Researcher: The target is a cupin domain protein from Actinomycetes: MASVTPDGITRTELQRHLSPASGWELVQTLVQIPRGLESGRHSHPGVEVGYIIQGDVMMEFDDRAPQRLRSGDPFFIPLGAIHNARNIGKVETKMLSTYLIEEGEPLVIPHQ

The starting nanobody, numbered sequentially along its chain, is: EVQLVESGGGLVQPGGSLRLSCAASGFTLSDYFMSWVRQAPGKGLEWIGRIEVDGDTYYNPSLESLVTISRDNSKNTLYLQMNSLRAEDTATYYCARVKGLDENPGKYKMDYWGQGTTVTVSS

Here is the predicted structure of the unmutated complex.
């Protein structure tokens, strides 16, 4: 199941499971960001652990220094941290993102 | 606040050369794909080329022999060197920050534009 933002990025839900912790769920997505595009500033109602499958990404945060990530790099997004993933490379970015989020909440909370 | 300010335009004789500058503020220029675009009077936008984060440059094939894009990261400034100018190169020249791909290879969508600098090639 995939969703496409107005900017043309894609989040494909790979799996979703209840967690052993009551009120929380695990969601895993494949995130695809075309060259020169970005996810947009957003947060999650939980935490994200991720892995760059392919690409060269600038992970930007409202509250800390940006982090440059390449294929093979892991990353972590704390609860409520506003961040933006921008494709600065020569190929489509592919990220495997796993979220532990509050059950029933939207996966992505956009910020402007 | 993101700003792009072009300078260096003016009147130049056919066959001449000119270097345009684009001073960036509010963001680190070398962290973004950046483009030069021009618009001749009464015409649409024509993409000139881009510089990518790693420093690689790509050009409109019709202009490739006439232009060179470079940057000076210490000055947060993008440059367009133009040589062998002709009357058809008379245009307003814009620098722009890339956001997103256009289906047309060599064209990207832009989220911020400078005000433009005008180059007039006339004898």
């Amino acid at each position: 199941m995939a969703s496409v933002t107005p900017d043309g990025i894609t989040r494909t839900e790979l799996q979703r499971h209840l967690s052993p912790a009551s009120g929380w769920e695990l969601v895993q997505t494949l995130v695809q960001i075309p060259r020169g595009l970005e996810s947009g500033r957003h947060s999650h109602p939980g935490v994200e652990v991720g892995y760059i499958i392919q690409g060269d990404v600038m992970m930007e945060f409202d509250d800390r220094a940006p982090q440059r990530l390449r294929s093979g790099d892991p990353f972590f997004i704390p609860l409520g941290a506003i961040h933006n993933a921008r494709n600065i490379g020569k190929v489509e970015t592919k990220m495997l993102s796993t979220y532990l989020i509050e059950e029933g909440e939207p996966l992505v909370i956009p910020h402007q | 606040e993101v700003q792009l300010v072009e300078s260096g335009g003016g009147l130049v004789q056919p066959g001449g050369s000119l270097r345009l500058s684009c001073a960036a503020s509010g963001f680190t220029l070398s962290d973004y794909f950046m483009s030069w675009v021009r618009q001749a009077p009464g015409k649409g936008l024509e993409w000139i080329g881009r510089i990518e984060v790693d420093g690689d440059t790509y050009y409109n094939p019709s202009l490739e022999s006439l232009v060179t894009i470079s940057r000076d990261n210490s000055k947060n400034t993008l440059y367009l060197q133009m040589n062998s100018l002709r009357a058809e190169d008379t245009a307003t020249y814009y620098c722009a920050r890339v956001k997103g791909l256009d289906e047309n290879p060599g064209k990207y969508k832009m989220d911020y534009w400078g005000q433009g600098t005008t180059v007039t090639v006339s004898s």

Modeller: All structures and binding changes here are computational predictions, not experimental observations.

Researcher: Before I order p.Leu101Trp, is it predicted to hurt binding?

Modeller: Yes, predicted binding suffers greatly. Leu101, in the binder's CDR3 loop, rests against target Arg35. With tryptophan, the model finds no reliable placement for the binder. The large indole ring may not fit where leucine does, and the starting sequence remains the working design.

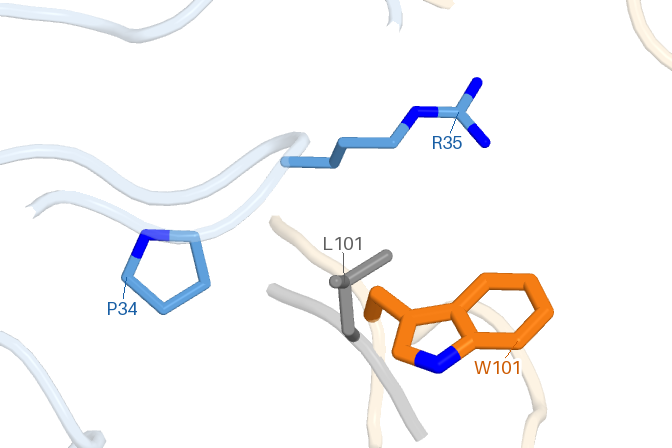
The site of p.Leu101Trp, with the old side chain gray, the new one orange, and target Pro34 and Arg35 blue. These views use one predicted model apiece and draw its polar contacts as dashes; a bond that most other predictions lack is treated as absent in the text.

Researcher: In the model, does p.Lys99Thr tighten or loosen the complex?

Modeller: It loosens the modelled complex. Binder Lys99, also in CDR3, forms a salt bridge with target Glu38. Threonine is short and uncharged, so losing that pairing is a plausible cause, though the variant's pose is too uncertain to show it. Lysine stays.

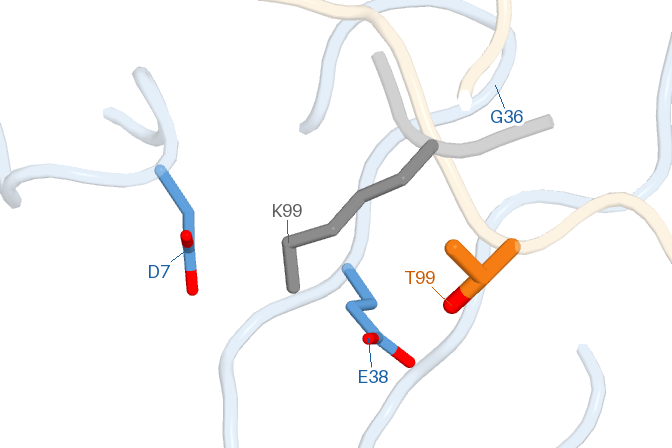
The mutation p.Lys99Thr beside target Asp7, Gly36 and Glu38.

Researcher: What would you expect p.Phe33Glu to do to binding strength?

Modeller: I expect it to weaken binding severely. In the binder's CDR1, Phe33 lies against target Ile88, pairing two nonpolar side chains. A charged glutamate is probably a poor partner for that surface, and no dependable pose emerges. Phenylalanine is kept.

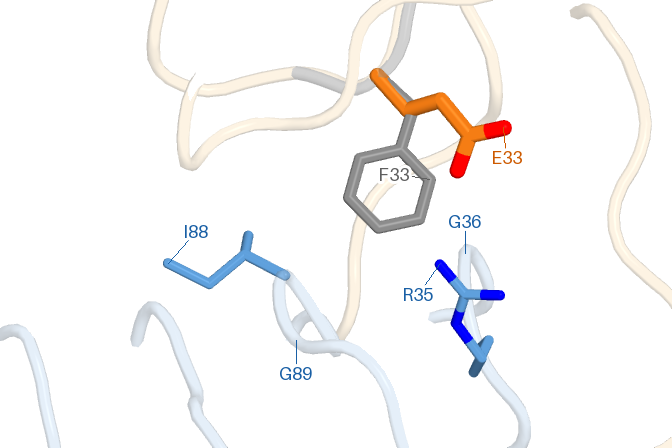
The p.Phe33Glu variant laid onto the working design's pose, with target Arg35, Gly36, Ile88 and Gly89.

Researcher: Evaluate p.Glu52Gln: better binder, worse binder, or equivalent?

Modeller: A far worse binder, by prediction. Glu52 in the binder's CDR2 makes salt bridges to both Arg35 and Lys90 of the target. Glutamine has nearly the same shape without the charge, and it leaves the binding mode unresolved. That suggests the charge itself matters, and glutamate stays.

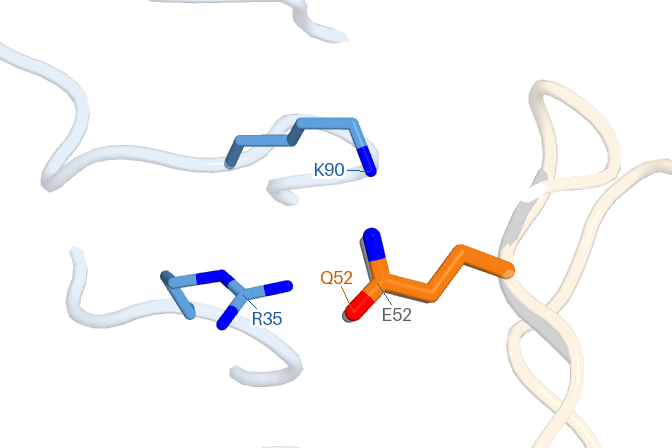
The p.Glu52Gln variant overlaid on the working design's pose, with target Arg35 and Lys90.

Researcher: Identify the impact of p.Glu52Tyr on binding strength.

Modeller: Predicted strength falls sharply, so the mutation is dropped. Tyrosine can hydrogen bond, but its bulky, neutral ring cannot reproduce glutamate's salt bridges to target Arg35 and Lys90. Lost charge is again the likely cause, though there is no trustworthy structure to inspect.

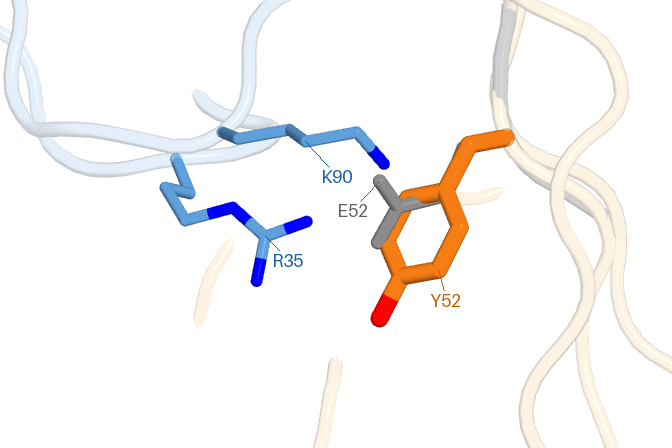
The p.Glu52Tyr variant laid onto the working design's pose, with target Arg35 and Lys90.

Researcher: Before p.Val53Phe goes on the order sheet, should I expect it to hurt binding?

Modeller: Yes, computed binding suffers badly. Binder Val53 in CDR2 joins Phe33 against target Ile88. Phenylalanine is also nonpolar but much larger, so crowding is a reasonable guess. The model cannot place this variant with confidence, and valine remains.

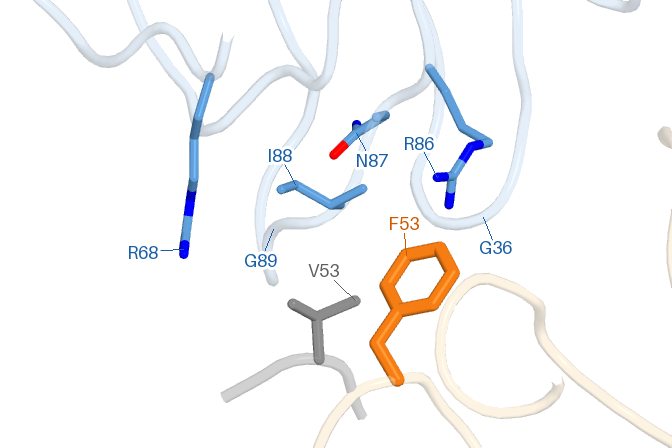
The mutation p.Val53Phe among target Gly36, Arg68, Arg86, Asn87, Ile88 and Gly89.

Researcher: Does p.Phe33Tyr tighten or loosen the modelled complex?

Modeller: It loosens the modelled complex greatly and is set aside. Tyrosine adds only a hydroxyl to the ring that meets target Ile88, yet the pose becomes uncertain. Perhaps the site has little tolerance for extra length or polarity at the ring's tip.

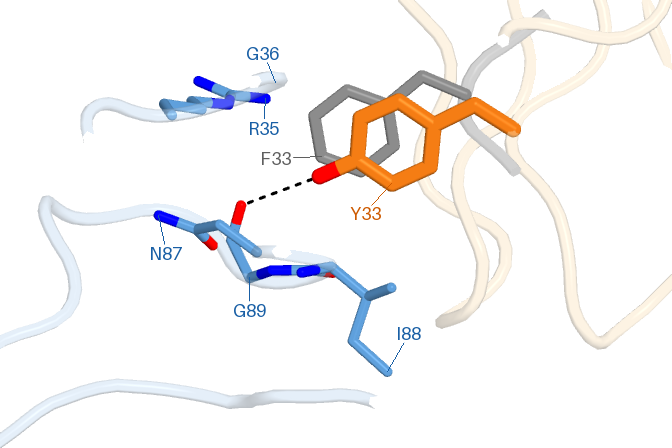
The mutation p.Phe33Tyr with target Arg35, Gly36, Asn87, Ile88 and Gly89.

Researcher: What would you expect from p.Asn104Asp, if anything?

Modeller: I expect stronger binding, and Asp104 joins the working design. Neither residue at this binder CDR3 position keeps a steady contact with the target, so contacts don't explain the gain. The added negative charge might suit a site bearing target Arg35, Arg86 and Lys90, or it might influence the loop's shape.

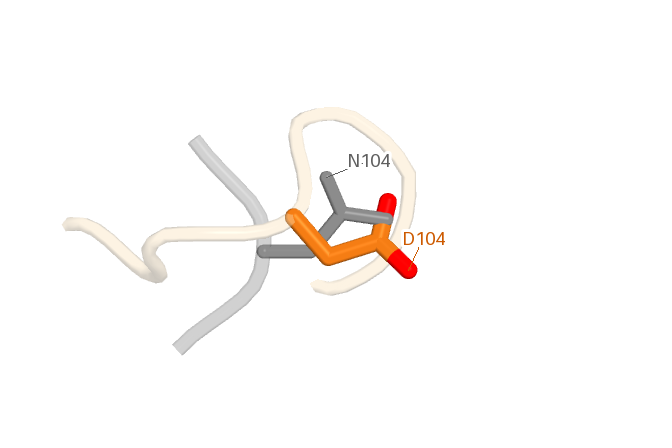
The site of p.Asn104Asp, with no target residue close enough to draw.

Researcher: Evaluate p.Tyr108Asp: better, worse, or equivalent?

Modeller: A far better binder in the prediction, so Asp108 is carried forward alongside Asp104. Neither tyrosine nor aspartate at this CDR3 position touches the target consistently, but contacts shift elsewhere. Binder Leu101 now lies against target Gly36 and forms a backbone-to-backbone hydrogen bond with it. Meanwhile, binder Gly100 loses its own backbone bond to that glycine, and binder Phe33 stops packing against it. I infer that the mutation acts indirectly by reseating CDR3, perhaps helped by the extra negative charge.

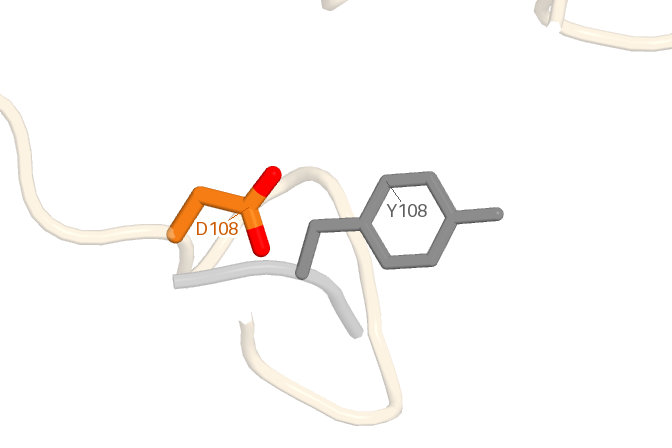
The site of p.Tyr108Asp, with no target residue near enough to show.

Researcher: Identify the impact of p.Phe33Leu on binding.

Modeller: Predicted strength decreases steeply, and phenylalanine stays. Its ring reaches target Ile88, whereas leucine holds no lasting contact with the target. Being nonpolar is apparently not enough here; the ring's reach and flat shape seem to matter too.

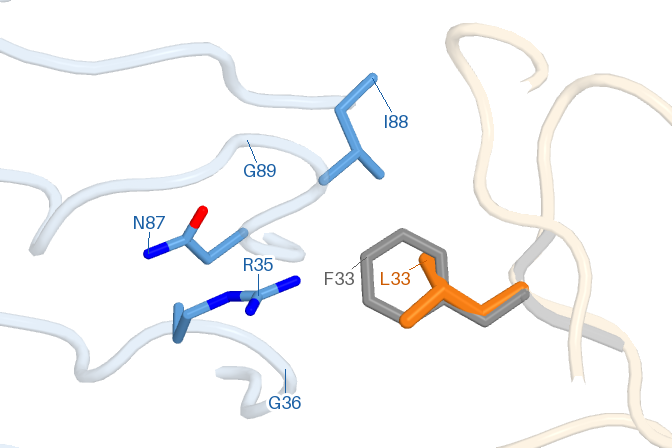
The mutation p.Phe33Leu with target Arg35, Gly36, Asn87, Ile88 and Gly89.

Researcher: Before I order p.Glu52Arg, does the model say it hurts binding?

Modeller: Yes, modelled binding suffers heavily. The glutamate bridging target Arg35 and Lys90 becomes a positive residue, which would presumably repel both, and no convincing pose is found. Together with glutamine and tyrosine, this points to a need for negative charge, so binder Glu52 stays.

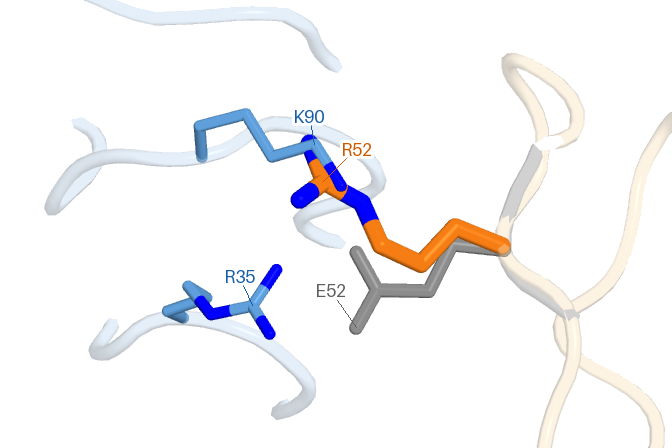
The p.Glu52Arg variant overlaid on the working design's pose, with target Arg35 and Lys90.

Researcher: With Asp104 and Asp108 now in the binder, does p.Phe33Tyr tighten or loosen the complex?

Modeller: It again loosens the predicted complex greatly and is not kept. This time the contacts can be read: tyrosine still meets target Ile88, adds packing against Gly36, and hydrogen bonds to the backbone of Gly89. Those additions don't explain the loss. Possibly, accommodating the hydroxyl and stripping away its water costs more than the new bond repays.

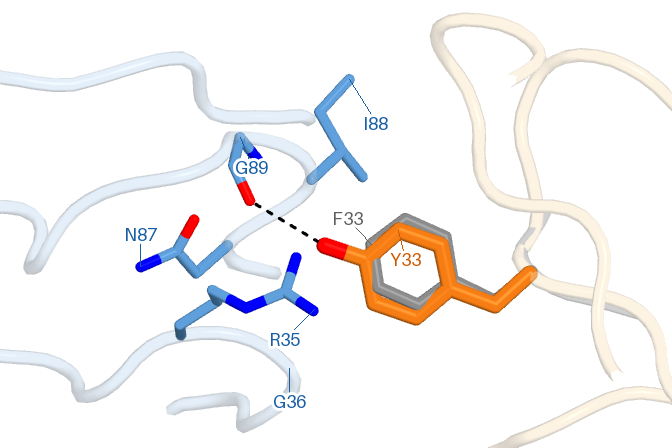
The mutation p.Phe33Tyr at this step, with target Arg35, Gly36, Asn87, Ile88 and Gly89.

Researcher: What would you expect p.Tyr32Asp to do?

Modeller: I expect much weaker binding, so the working design is unchanged. Binder Tyr32 in CDR1 hydrogen bonds to target Glu60 and leans on target Arg86. Aspartate gains a salt bridge to that arginine, but gives up the ring's packing and brings a negative charge close to Glu60. Those costs likely outweigh the bridge, since a new charge feels all its neighbours.

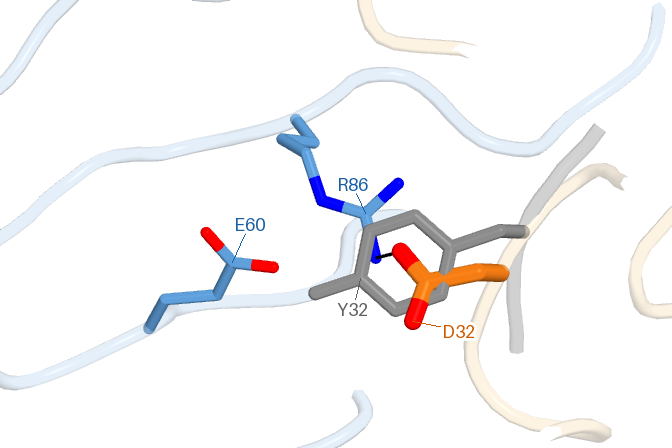
The mutation p.Tyr32Asp beside target Glu60 and Arg86.

Researcher: Evaluate p.Phe33Trp: better, worse, or equivalent?

Modeller: Far worse, as computed. Tryptophan keeps the contact with target Ile88 and spreads onto Gly36 and Asn87, while binder Lys99 gains packing against target Glu38. The broader contact doesn't account for the result. With smaller, larger and more polar replacements all faring poorly, the site seems closely matched to phenylalanine, which stays.

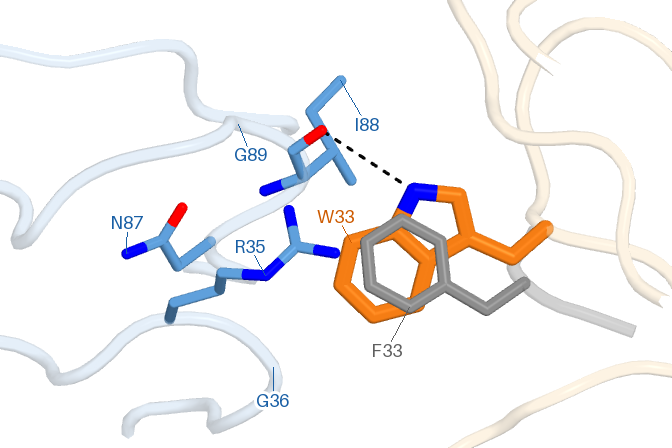
The mutation p.Phe33Trp with target Arg35, Gly36, Asn87, Ile88 and Gly89.

Researcher: Identify the impact of p.Gly100Ser on binding strength.

Modeller: Predicted strength is essentially unaffected. Binder Gly100 in CDR3 only grazes target Gly36 and Leu37, and serine does the same. There appears to be room for a small side chain but little for it to gain. The working design keeps glycine.

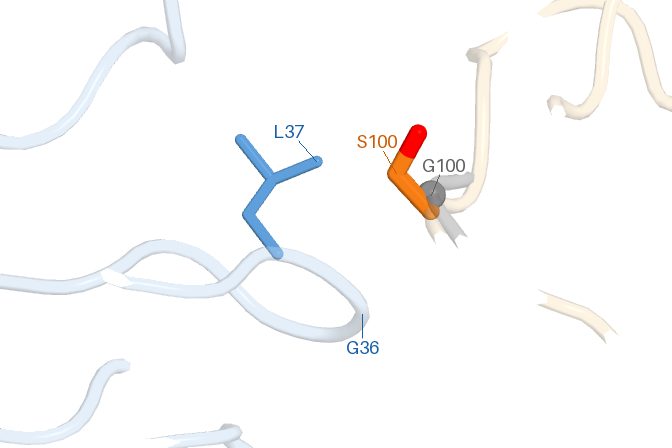
The mutation p.Gly100Ser beside target Gly36 and Leu37.

Researcher: Before I order p.Tyr32His, is it predicted to hurt binding?

Modeller: No, it is predicted to help, and His32 enters the working design. Histidine gives up tyrosine's hydrogen bond to target Glu60, but keeps the packing against target Arg86 and adds a hydrogen bond to it. Unlike aspartate, it offers a ring and a polar partner for the arginine without placing negative charge beside Glu60, which may explain the difference.

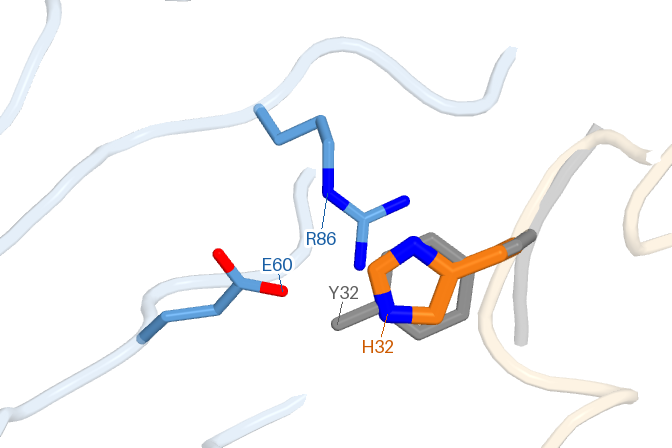
The mutation p.Tyr32His beside target Glu60 and Arg86.

Researcher: In the model, does p.Asp31Ile tighten or loosen the complex?

Modeller: It loosens the modelled complex a great deal. Binder Asp31 in CDR1 sits against target Met58, with a backbone hydrogen bond to target Arg86. Isoleucine preserves both, but neighbouring binder His32 loses its hydrogen bond to that arginine. This knock-on effect, the lost negative charge, or both could be responsible. Aspartate is retained.

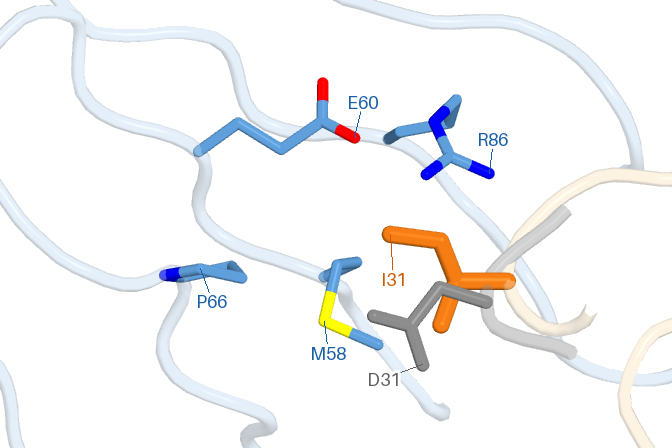
The mutation p.Asp31Ile with target Met58, Glu60, Pro66 and Arg86.

Researcher: What would you expect p.Lys99His to do to binding?

Modeller: I expect it to weaken binding, so lysine stays. The salt bridge to target Glu38 disappears, and histidine only brushes that residue and target Gly36. Histidine is shorter and mostly neutral, so this step, like the threonine one, suggests a need for reach and positive charge.

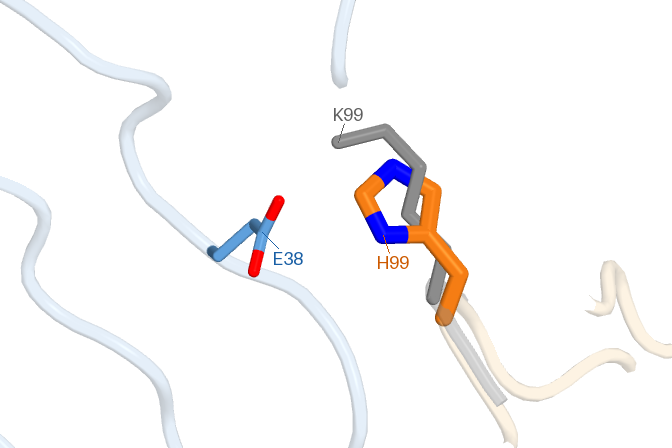
The mutation p.Lys99His beside target Glu38.

Researcher: Evaluate p.Leu101Phe: better, worse, or equivalent?

Modeller: A far worse binder in the model, so leucine remains. Both residues lie against target Arg35 and Gly36 and make the backbone bond to that glycine, leaving the loss unexplained by contacts. Given the tryptophan result, I suspect that aromatic bulk fits less well than leucine's branched chain.

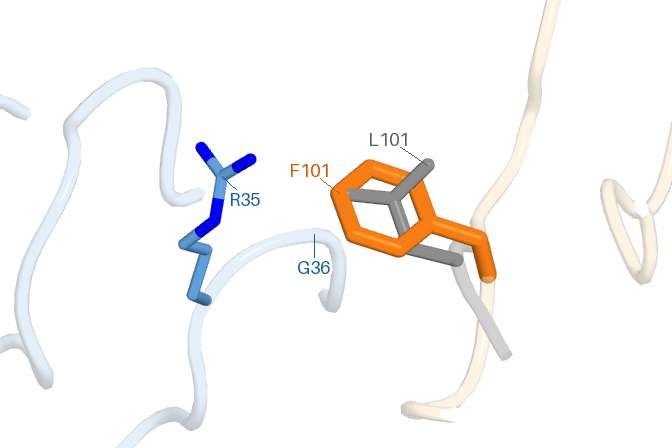
The mutation p.Leu101Phe beside target Arg35 and Gly36.

Researcher: Which design comes out best overall?

Modeller: The one carrying p.Tyr32His, p.Asn104Asp and p.Tyr108Asp. It is predicted to bind far better than the start, with a confidently modelled interface. Its sequence is: EVQLVESGGGLVQPGGSLRLSCAASGFTLSDHFMSWVRQAPGKGLEWIGRIEVDGDTYYNPSLESLVTISRDNSKNTLYLQMNSLRAEDTATYYCARVKGLDEDPGKDKMDYWGQGTTVTVSS

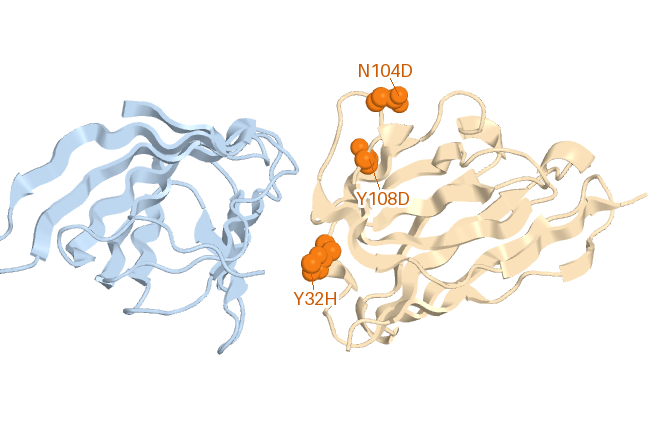
The whole final complex, with the target pale blue, the binder pale orange and the side chains that differ from the start as orange spheres.

Researcher: What does this target want from a binder?

Modeller: The predictions favor matched charges: an acid at binder position 52 for target Arg35 and Lys90, and lysine at binder 99 for target Glu38. Binder Asp54, Asp56 and Tyr58 also engage target Lys90, though no step tests them.

They favor closely fitted nonpolar side chains, with binder Phe33 and Val53 on target Ile88, and binder Leu101 on target Arg35 and Gly36. Around target Arg86, they prefer binder Asp31 and a small, hydrogen-bonding ring, His32. Aspartates at binder 104 and 108 are favored without steady target contact, while binder 100 accepts glycine or serine.

They argue against removing the charges at binder 31, 52 or 99, placing an acid at binder 32 beside target Glu60, putting aromatic rings at binder 53 or 101, or replacing binder Phe33, even with a residue that makes more contacts.